User: The target is a transcriptional regulator of the PadR-like protein family.

Target sequence: MTKINKELLKGSSDILLLKILADKPLYGYEIAKQIKQLSDDVLAMGEGTLYPLLHRLEQAKLLESFWQDANGRKRKYYALTAQGKKILETKTAEWKAFTEAINSIVS

Starting minibinder sequence: SPDDDYLSFTPEDIELHTIAFAGFLFALFEAKRNPTRRTRRRLRRAAANFQDVHDVLRARARRRQ

Structure prediction before any mutation:
């Protein structure tokens, strides 16, 4: 795998996680549940598996976290920062343009 | 706690974990666009690989604690 492929792979992970959080803040269980549903239950990840992905985005300042009560329990919520929203918008446009170009070639 | 082991991940560990997850995502997108026994099998393998990578990295992190 070349360095360029690695950066493309990391970008796809970023896009998905930012997209999941685009509408409102969520806590780890809710994020993991959405990934499980998207995978048709093939990937049932624990929150421990999810946290390294979220931590990287928080360190990059694309996410922020805060504690809030949810259903009688204190939960750590994640939300997009202003920078995260901008990156999501930019990366979504790049991904869309890339897939359209690829589809035009292989069609 | 075990859920905090990722705090001892090195930058290389985080990169490997992210790449494995992205590999799962590409297999997922392929299976959704072209749902066959082959693409579903590749998706299951990619999901298992991501879990295995996480387990290895978690074990390395625990040895650093």
């Amino acid at each position: 795998m070349t360095k360029i492929n690695k950066e493309l792979l990391k970008g796809s992970s970023d896009i998905l996680l930012l997209k999941i959080l685009a509408d409102k803040p969520l806590y780890g269980y809710e994020i993991a549940k959405q990934i499980k549903q998207l995978s048709d239950d093939v990937l049932a990840m624990g929150e421990g598996t999810l946290y390294p992905l979220l931590h990287r985005l928080e360190q990059a300042k694309l996410l922020e976290s805060f504690w809030q009560d949810a259903n009688g329990r204190k939960r750590k919520y994640y939300a997009l920062t202003a920078q995260g929203k901008k990156i999501l918008e930019t990366k979504t446009a790049e991904w869309k343009a890339f897939t359209e170009a690829i589809n035009s070639i292989v069609s | 706690s075990p859920d905090d082991d990722y705090l001892s991940f090195t930058p290389e560990d985080i990169e490997l974990h992210t790449i494995a997850f992205a590999g799962f995502l590409f297999a997922l997108f392929e299976a959704k666009r072209n749902p066959t026994r082959r693409t579903r099998r590749r998706l299951r393998r990619a999901a298992a690989n991501f879990q295995d990578v996480h387990d290895v990295l978690r074990a390395r992190a625990r040895r650093r604690q």

Advisor: All structures and binding outcomes here are computed predictions of the interface, with no experiments behind them.

User: Binder K32 hydrogen-bonds to the backbone of target L38 and forms a salt bridge with target D40. Is K32D predicted to let the binder engage the target more strongly?

Advisor: No, far less strongly in the prediction. The mutant has no reliable placement on the target. Aspartate probably cannot replace either interaction, and it would bring a negative charge near target D40.

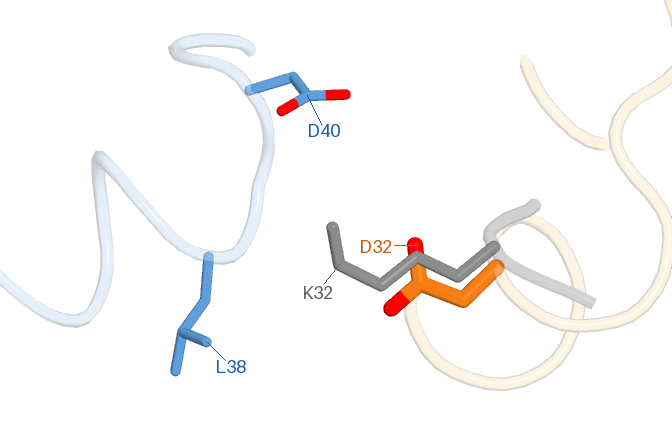
K32D is shown with the old side chain in gray, the new one in orange, and target L38 and D40 in blue. The close-ups each come from a single predicted structure, whose polar contacts are dashed; the text goes by what most predictions agree on, which may be fewer bonds.

User: Binder L7 grazes target H55, while binder F50 rests against target L43, M45 and T49. Is predicted binding enhanced by L7I with F50H?

Advisor: No, it is greatly diminished, and no dependable bound arrangement emerges. A polar histidine may suit that largely hydrophobic patch poorly, though the pair does not isolate either mutation.

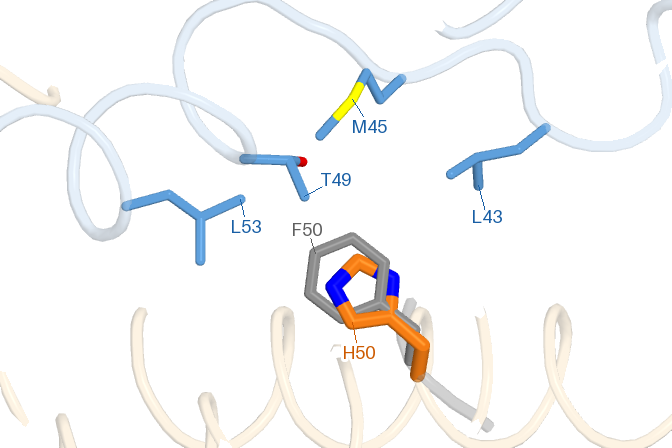
F50H is shown near target L43, M45 and T49, with the mutant laid onto the earlier design's pose.

User: Binder F21 sits among target S13, L16, I35 and L53, and binder H54 touches target T49. What verdict would you give F21W with H54T?

Advisor: Neutral; predicted binding is about flat, so neither is kept. W21 retains those contacts, adds target M45 and hydrogen-bonds to the backbone of target S13, while T54 still touches target T49. Binder F26 loses target S12 and binder F50 loses target M45, so gains and losses may cancel.

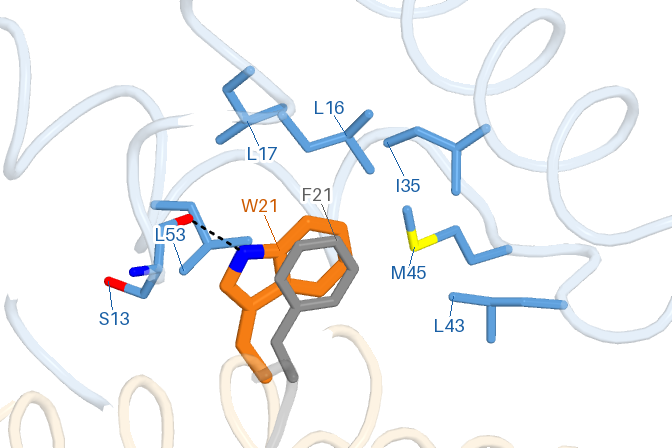
F21W is shown among target S13, L16, I35, M45 and L53.

User: Binder A22, in the second helix, lies against target L9. Is A22G expected to make the binder hold on more strongly?

Advisor: Yes, far more strongly in the prediction, making this the best design so far. The backbones of binder G22 and T18 now hydrogen-bond to target S13. Target K10 also gains a salt bridge with binder E15 and packing from binder I19. Removing the methyl group probably lets the helix approach more closely, outweighing glycine's usual cost to helix stability.

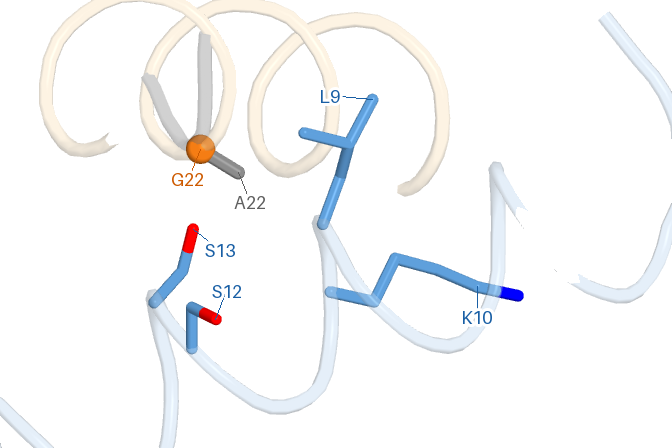
A22G is shown beside target L9, K10, S12 and S13.

User: With G22 carried forward, binder F9 touches target P52 from a loop, and binder F50 still covers target L43, M45 and T49. Do F9W and F50R enhance predicted binding?

Advisor: No, it falls sharply, and the binder cannot be placed with confidence. Burying arginine's charge against leucine and methionine is a plausible cause, but the bulkier loop residue could contribute.

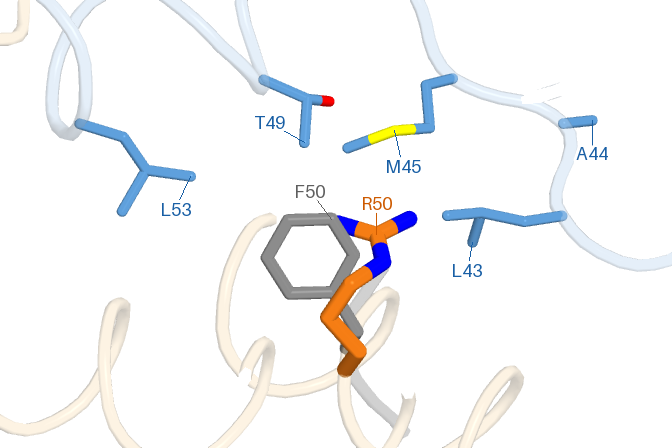
F50R is shown near target L43, M45 and T49.

User: The binder's own L43, in its third helix, contacts target V42. What is your verdict on L43Y?

Advisor: Neutral; modelled binding hardly moves, and leucine stays. Tyrosine keeps target V42, packs against target S39 and hydrogen-bonds to its backbone. However, binder F21 and Q51 lose target L43, and binder F50 loses target M45, which may offset the gain.

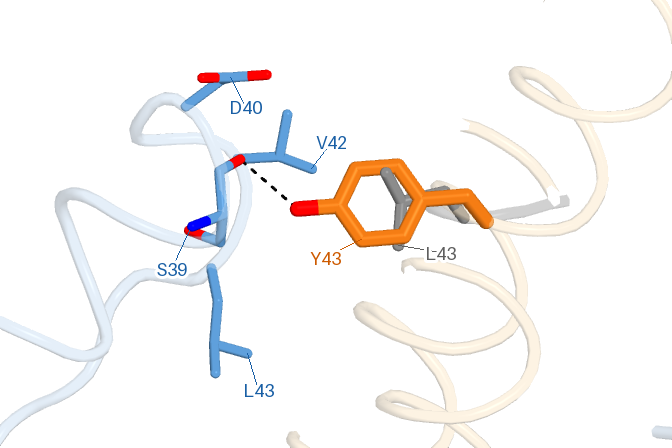
Binder L43Y is shown beside target S39, D40, V42 and L43.

User: Binder H17 hydrogen-bonds to the backbone of target T49 and nestles against target T49, P52 and L53. Will H17L give stronger predicted engagement?

Advisor: No, much weaker. Leucine still meets target P52 and L53 but loses target T49, and binder D3 comes away from target Y51. Histidine's hydrogen bond probably anchors this part of the interface in a way that a hydrocarbon side chain cannot.

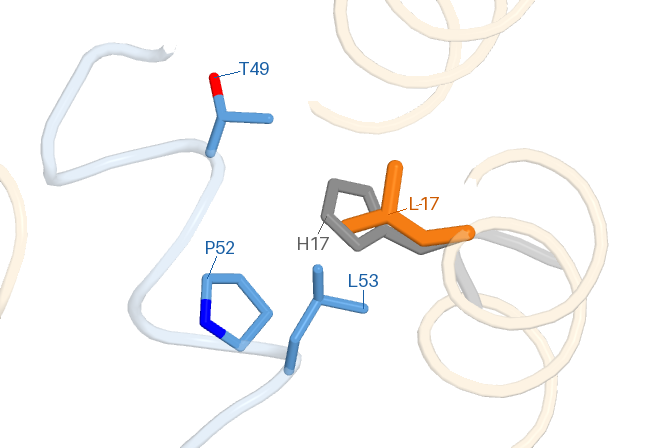
H17L is shown with target T49, P52 and L53.

User: Is modelled binding enhanced by F50T alone, replacing the binder ring that spans target L43, M45 and T49?

Advisor: No, it is greatly diminished. Threonine reaches only target M45, and binder F21 loses target L43, although binder F24 picks up target I35 and M45. The short, partly polar side chain seems unable to cover this patch.

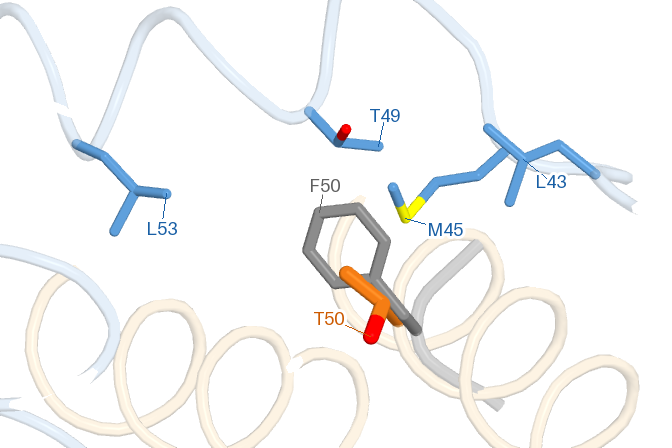
F50T is shown with target L43, M45, T49 and L53.

User: Binder F21 is now surrounded by target S13, L16, I35, L43, M45 and L53. How would you judge F21M?

Advisor: Unfavourable; predicted binding drops steeply, with no trustworthy bound structure. Methionine is hydrophobic but slim and flexible. Since tryptophan is tolerated here alongside H54T, the pocket probably needs a broad, rigid ring.

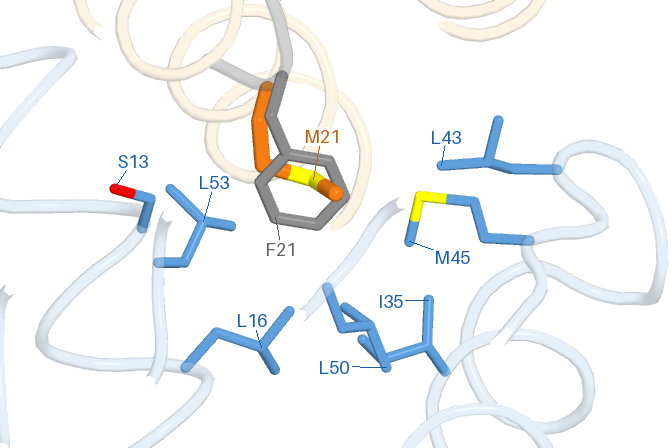
F21M is shown among target S13, L16, I35, L43, M45 and L53.

User: Binder Q51 leans on target L43, while binder V56 has no consistent partner on the target. Are Q51D and V56E predicted to strengthen engagement?

Advisor: No, they are predicted to weaken it. D51 only brushes target L43 and A44, E56 still finds no partner, and binder F21 loses target L43. Aspartate may be too short and too charged for this spot, though V56E could share the blame.

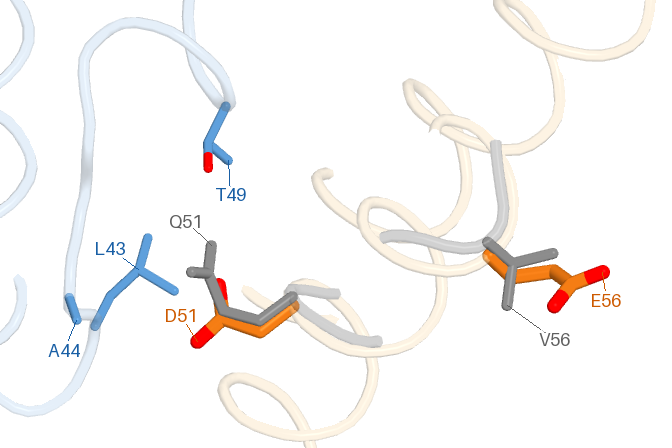
Q51D and V56E are shown with target L43, A44 and T49.

User: Does K32V enhance predicted binding, replacing the binder lysine that bonds to the target's L38 backbone and D40 side chain?

Advisor: No, it is much diminished. Valine makes no lasting contact with the target, and binder F26 loses target S12. Both neutral valine and acidic aspartate fare badly, suggesting that lysine's reach and charged, hydrogen-bonding tip matter.

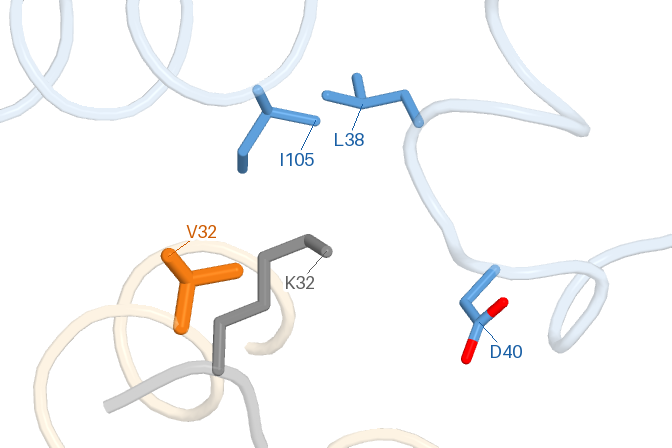
K32V is shown near target L38, D40 and I105.

User: Binder T18 lies against target K10 and R56, and its backbone hydrogen-bonds to target S13. What verdict does T18V get?

Advisor: Neutral; computed binding is about level, so threonine stays. Valine preserves those interactions, and binder H54 gains a hydrogen bond to the backbone of target G48. The two side chains have similar shapes, so the hydroxyl appears dispensable here.

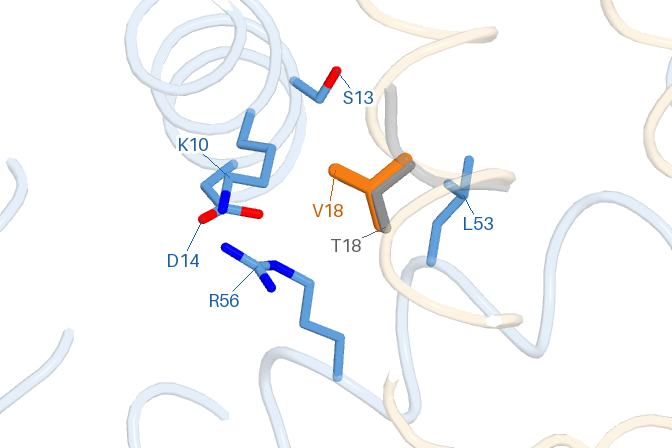
T18V is shown with target K10, S13 and R56.

User: Will F50I improve the binder's predicted grip, given that F50 contacts target L43, M45 and T49?

Advisor: No, the predicted grip is far weaker. Isoleucine touches only target L43, which binder F21 and Q51 both lose. Together with F50T, this suggests that hydrophobicity alone is insufficient and that the patch needs the breadth of phenylalanine's ring.

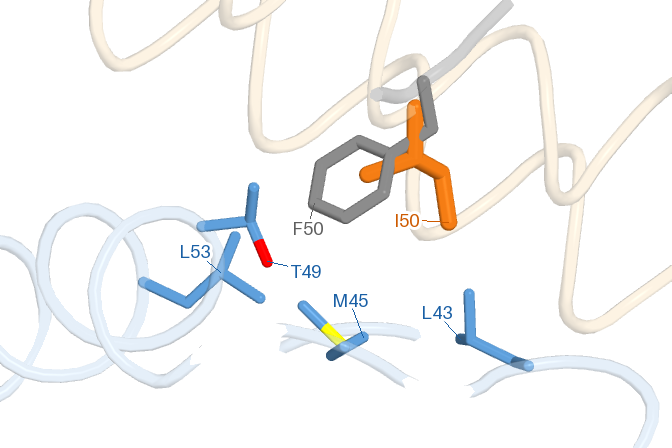
F50I is shown beside target L43, M45, T49 and L53.

User: Binder E15 packs and forms a salt bridge with target K10, and binder F26 contacts target L8, L9 and S12. Is predicted binding enhanced by E15Y with F26Y?

Advisor: No, it is sharply diminished. Y15 merely skims target K6, E7 and K10, while Y26 meets target M1 and I4 in place of the old partners. The lost salt bridge, the rearranged aromatic packing or both could be responsible.

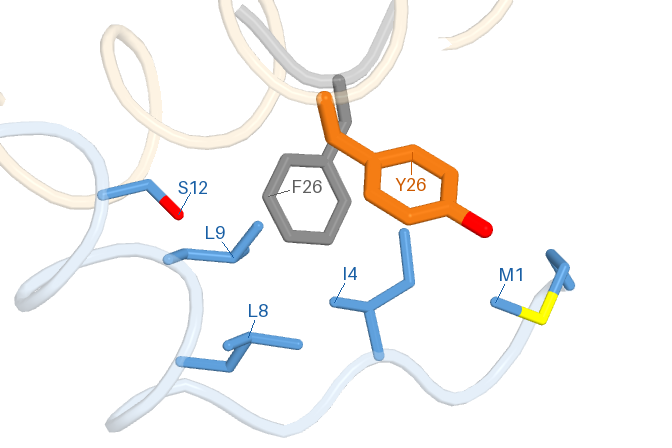
F26Y is shown with target M1, I4, L8, L9 and S12.

User: Binder L25 presses on target L16, and binder A47 lightly touches target V42 and L43. How do you rate L25D with A47M?

Advisor: Unfavourable; predicted binding goes far down. The binder sits differently, with D25 forming a salt bridge to target K19. M47 packs against target S12 and L16, and its backbone hydrogen-bonds to that serine. A charge beside target L16, or extra bulk at binder position 47, may disrupt the original fit.

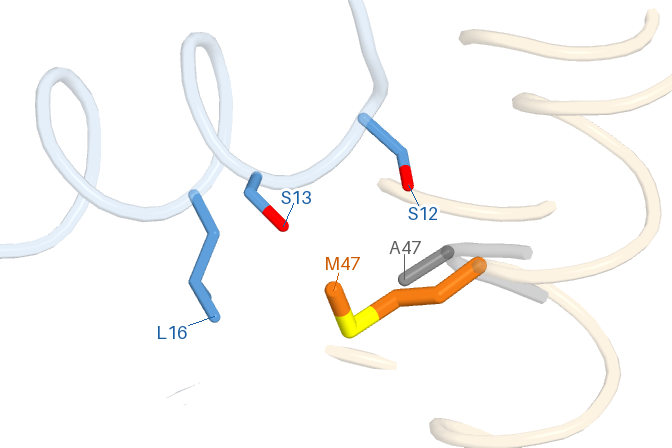
A47M is shown near target S12, S13 and L16, with the old binder laid onto the new pose.

User: Binder Y6, in the first helix, rests on target Y51, P52 and H55, and binder Q51 touches target L43. Are Y6W and Q51M expected to make the binder engage more strongly?

Advisor: Yes, more strongly in the prediction, and both join G22 in the best design so far. W6 keeps the same partners, and M51 reaches target T49 as well as L43, although binder D3 loses target Y51. A larger ring and a less polar side chain may each improve packing, but neither can be credited alone.

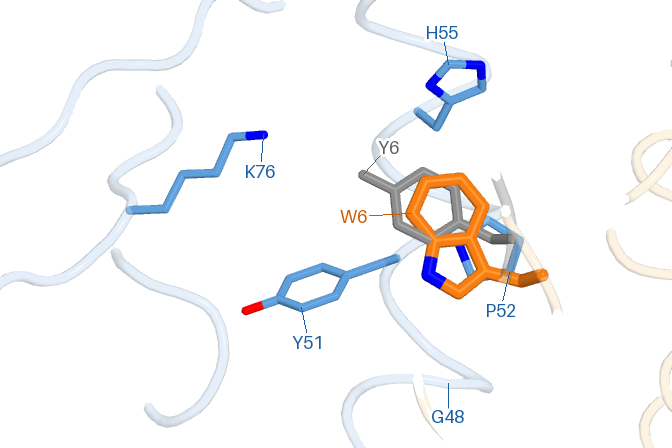
Y6W is shown beside target Y51, P52 and H55.

User: The backbone of binder G22 hydrogen-bonds to target S13, and binder L25 meets target L16. Do G22Y and L25G enhance modelled binding?

Advisor: No, it is greatly reduced. The binder shifts, Y22 touches target L9 without the hydrogen bond to S13, and G25 has no stable contact. Binder E15 also loses its salt bridge to target K10. Tyrosine probably wedges the helix away, though glycine at position 25 also removes packing.

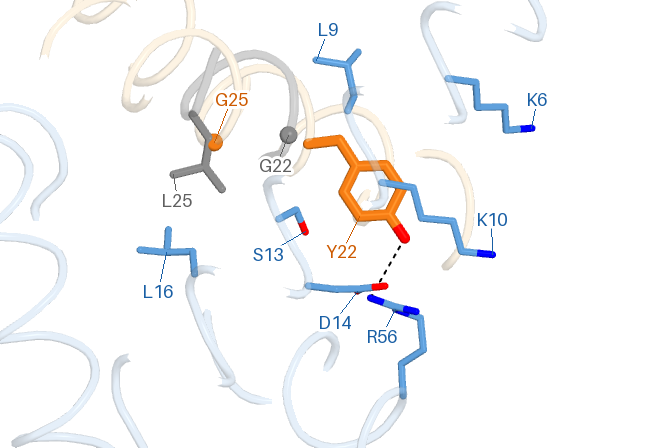
G22Y and L25G are shown with target L9, K10, S13 and L16.

User: What is the verdict on L25A alone, shortening the binder side chain that touches target L16?

Advisor: Favourable; predicted binding goes up, and this becomes the best design so far. A25 contacts target S12 and L16, binder F21 gains target L17, and binder F24 gains target L16 and I35. Some contacts go, including the backbone hydrogen bond from binder T18 to target S13. Alanine probably lets the neighbouring rings settle deeper while supporting the helix.

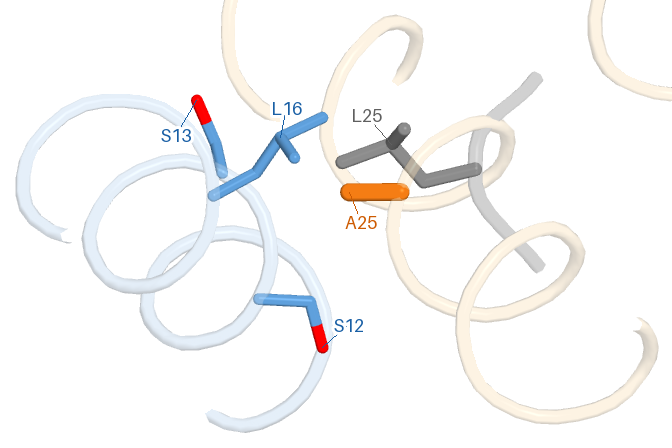
L25A is shown beside target S12, S13 and L16.

User: With A25 in place, binder F26 lies against target L8 and W95. Will F26T strengthen predicted engagement?

Advisor: No, it stays about as strong, and phenylalanine is retained. Threonine hydrogen-bonds to target S12, while the old ring's contacts vanish and binder F29 loses target W95. The polar bond may compensate for the lost packing.

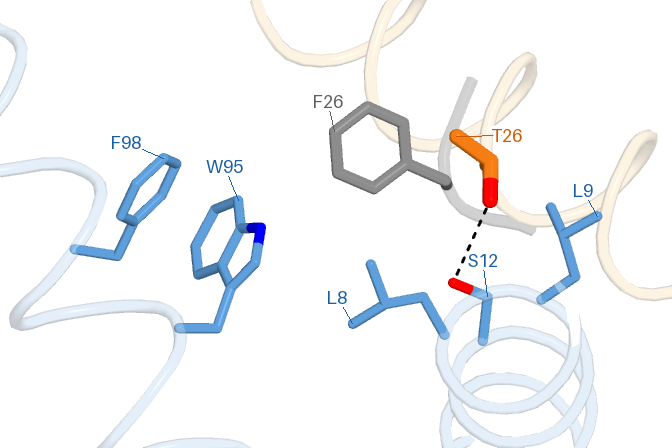
F26T is shown with target L8, S12 and W95.

User: Which design comes out best overall?

Advisor: The one combining Y6W, A22G, L25A and Q51M. It is predicted to bind far better than the start, and its interface is modelled with confidence.

Its sequence is: SPDDDWLSFTPEDIELHTIAFGGFAFALFEAKRNPTRRTRRRLRRAAANFMDVHDVLRARARRRQ

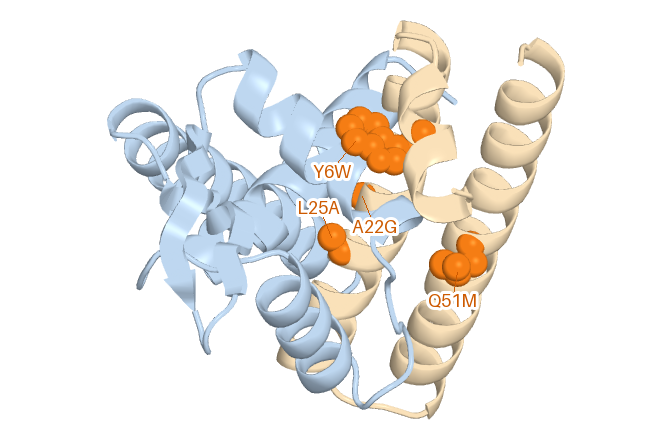
The whole final complex is shown with the target in pale blue, the binder in pale orange and the side chains that differ from the start as orange spheres.

User: What does this target want from a binder?

Advisor: The predictions favour a closely seated second helix that combines large rings with small neighbours. Binder F21 fills the hydrophobic pocket around target L16, I35 and L53, with binder F24 alongside. Glycine at binder position 22 and alanine at 25 seem to leave room for the target helix bearing S12, S13 and L16.

On the third helix, they favour F50 across target L43, M45 and T49. Binder M51 beside it and W6 over target Y51, P52 and H55 are favoured as a pair. Two polar binder residues are also worth keeping, H17 and K32, which hydrogen-bond to the backbones of target T49 and L38 respectively. Binder positions 18, 26 and 43 are more forgiving, accepting valine, threonine and tyrosine respectively with little predicted change.

The predictions argue against trading the rings at binder positions 21 and 50 for nonaromatic side chains, or removing the hydrogen-bond donors at 17 and 32. Bulk at 22, negative charge at 25 or 51, and loss of the salt bridge between binder E15 and target K10 also look risky, although that evidence comes only from paired mutations.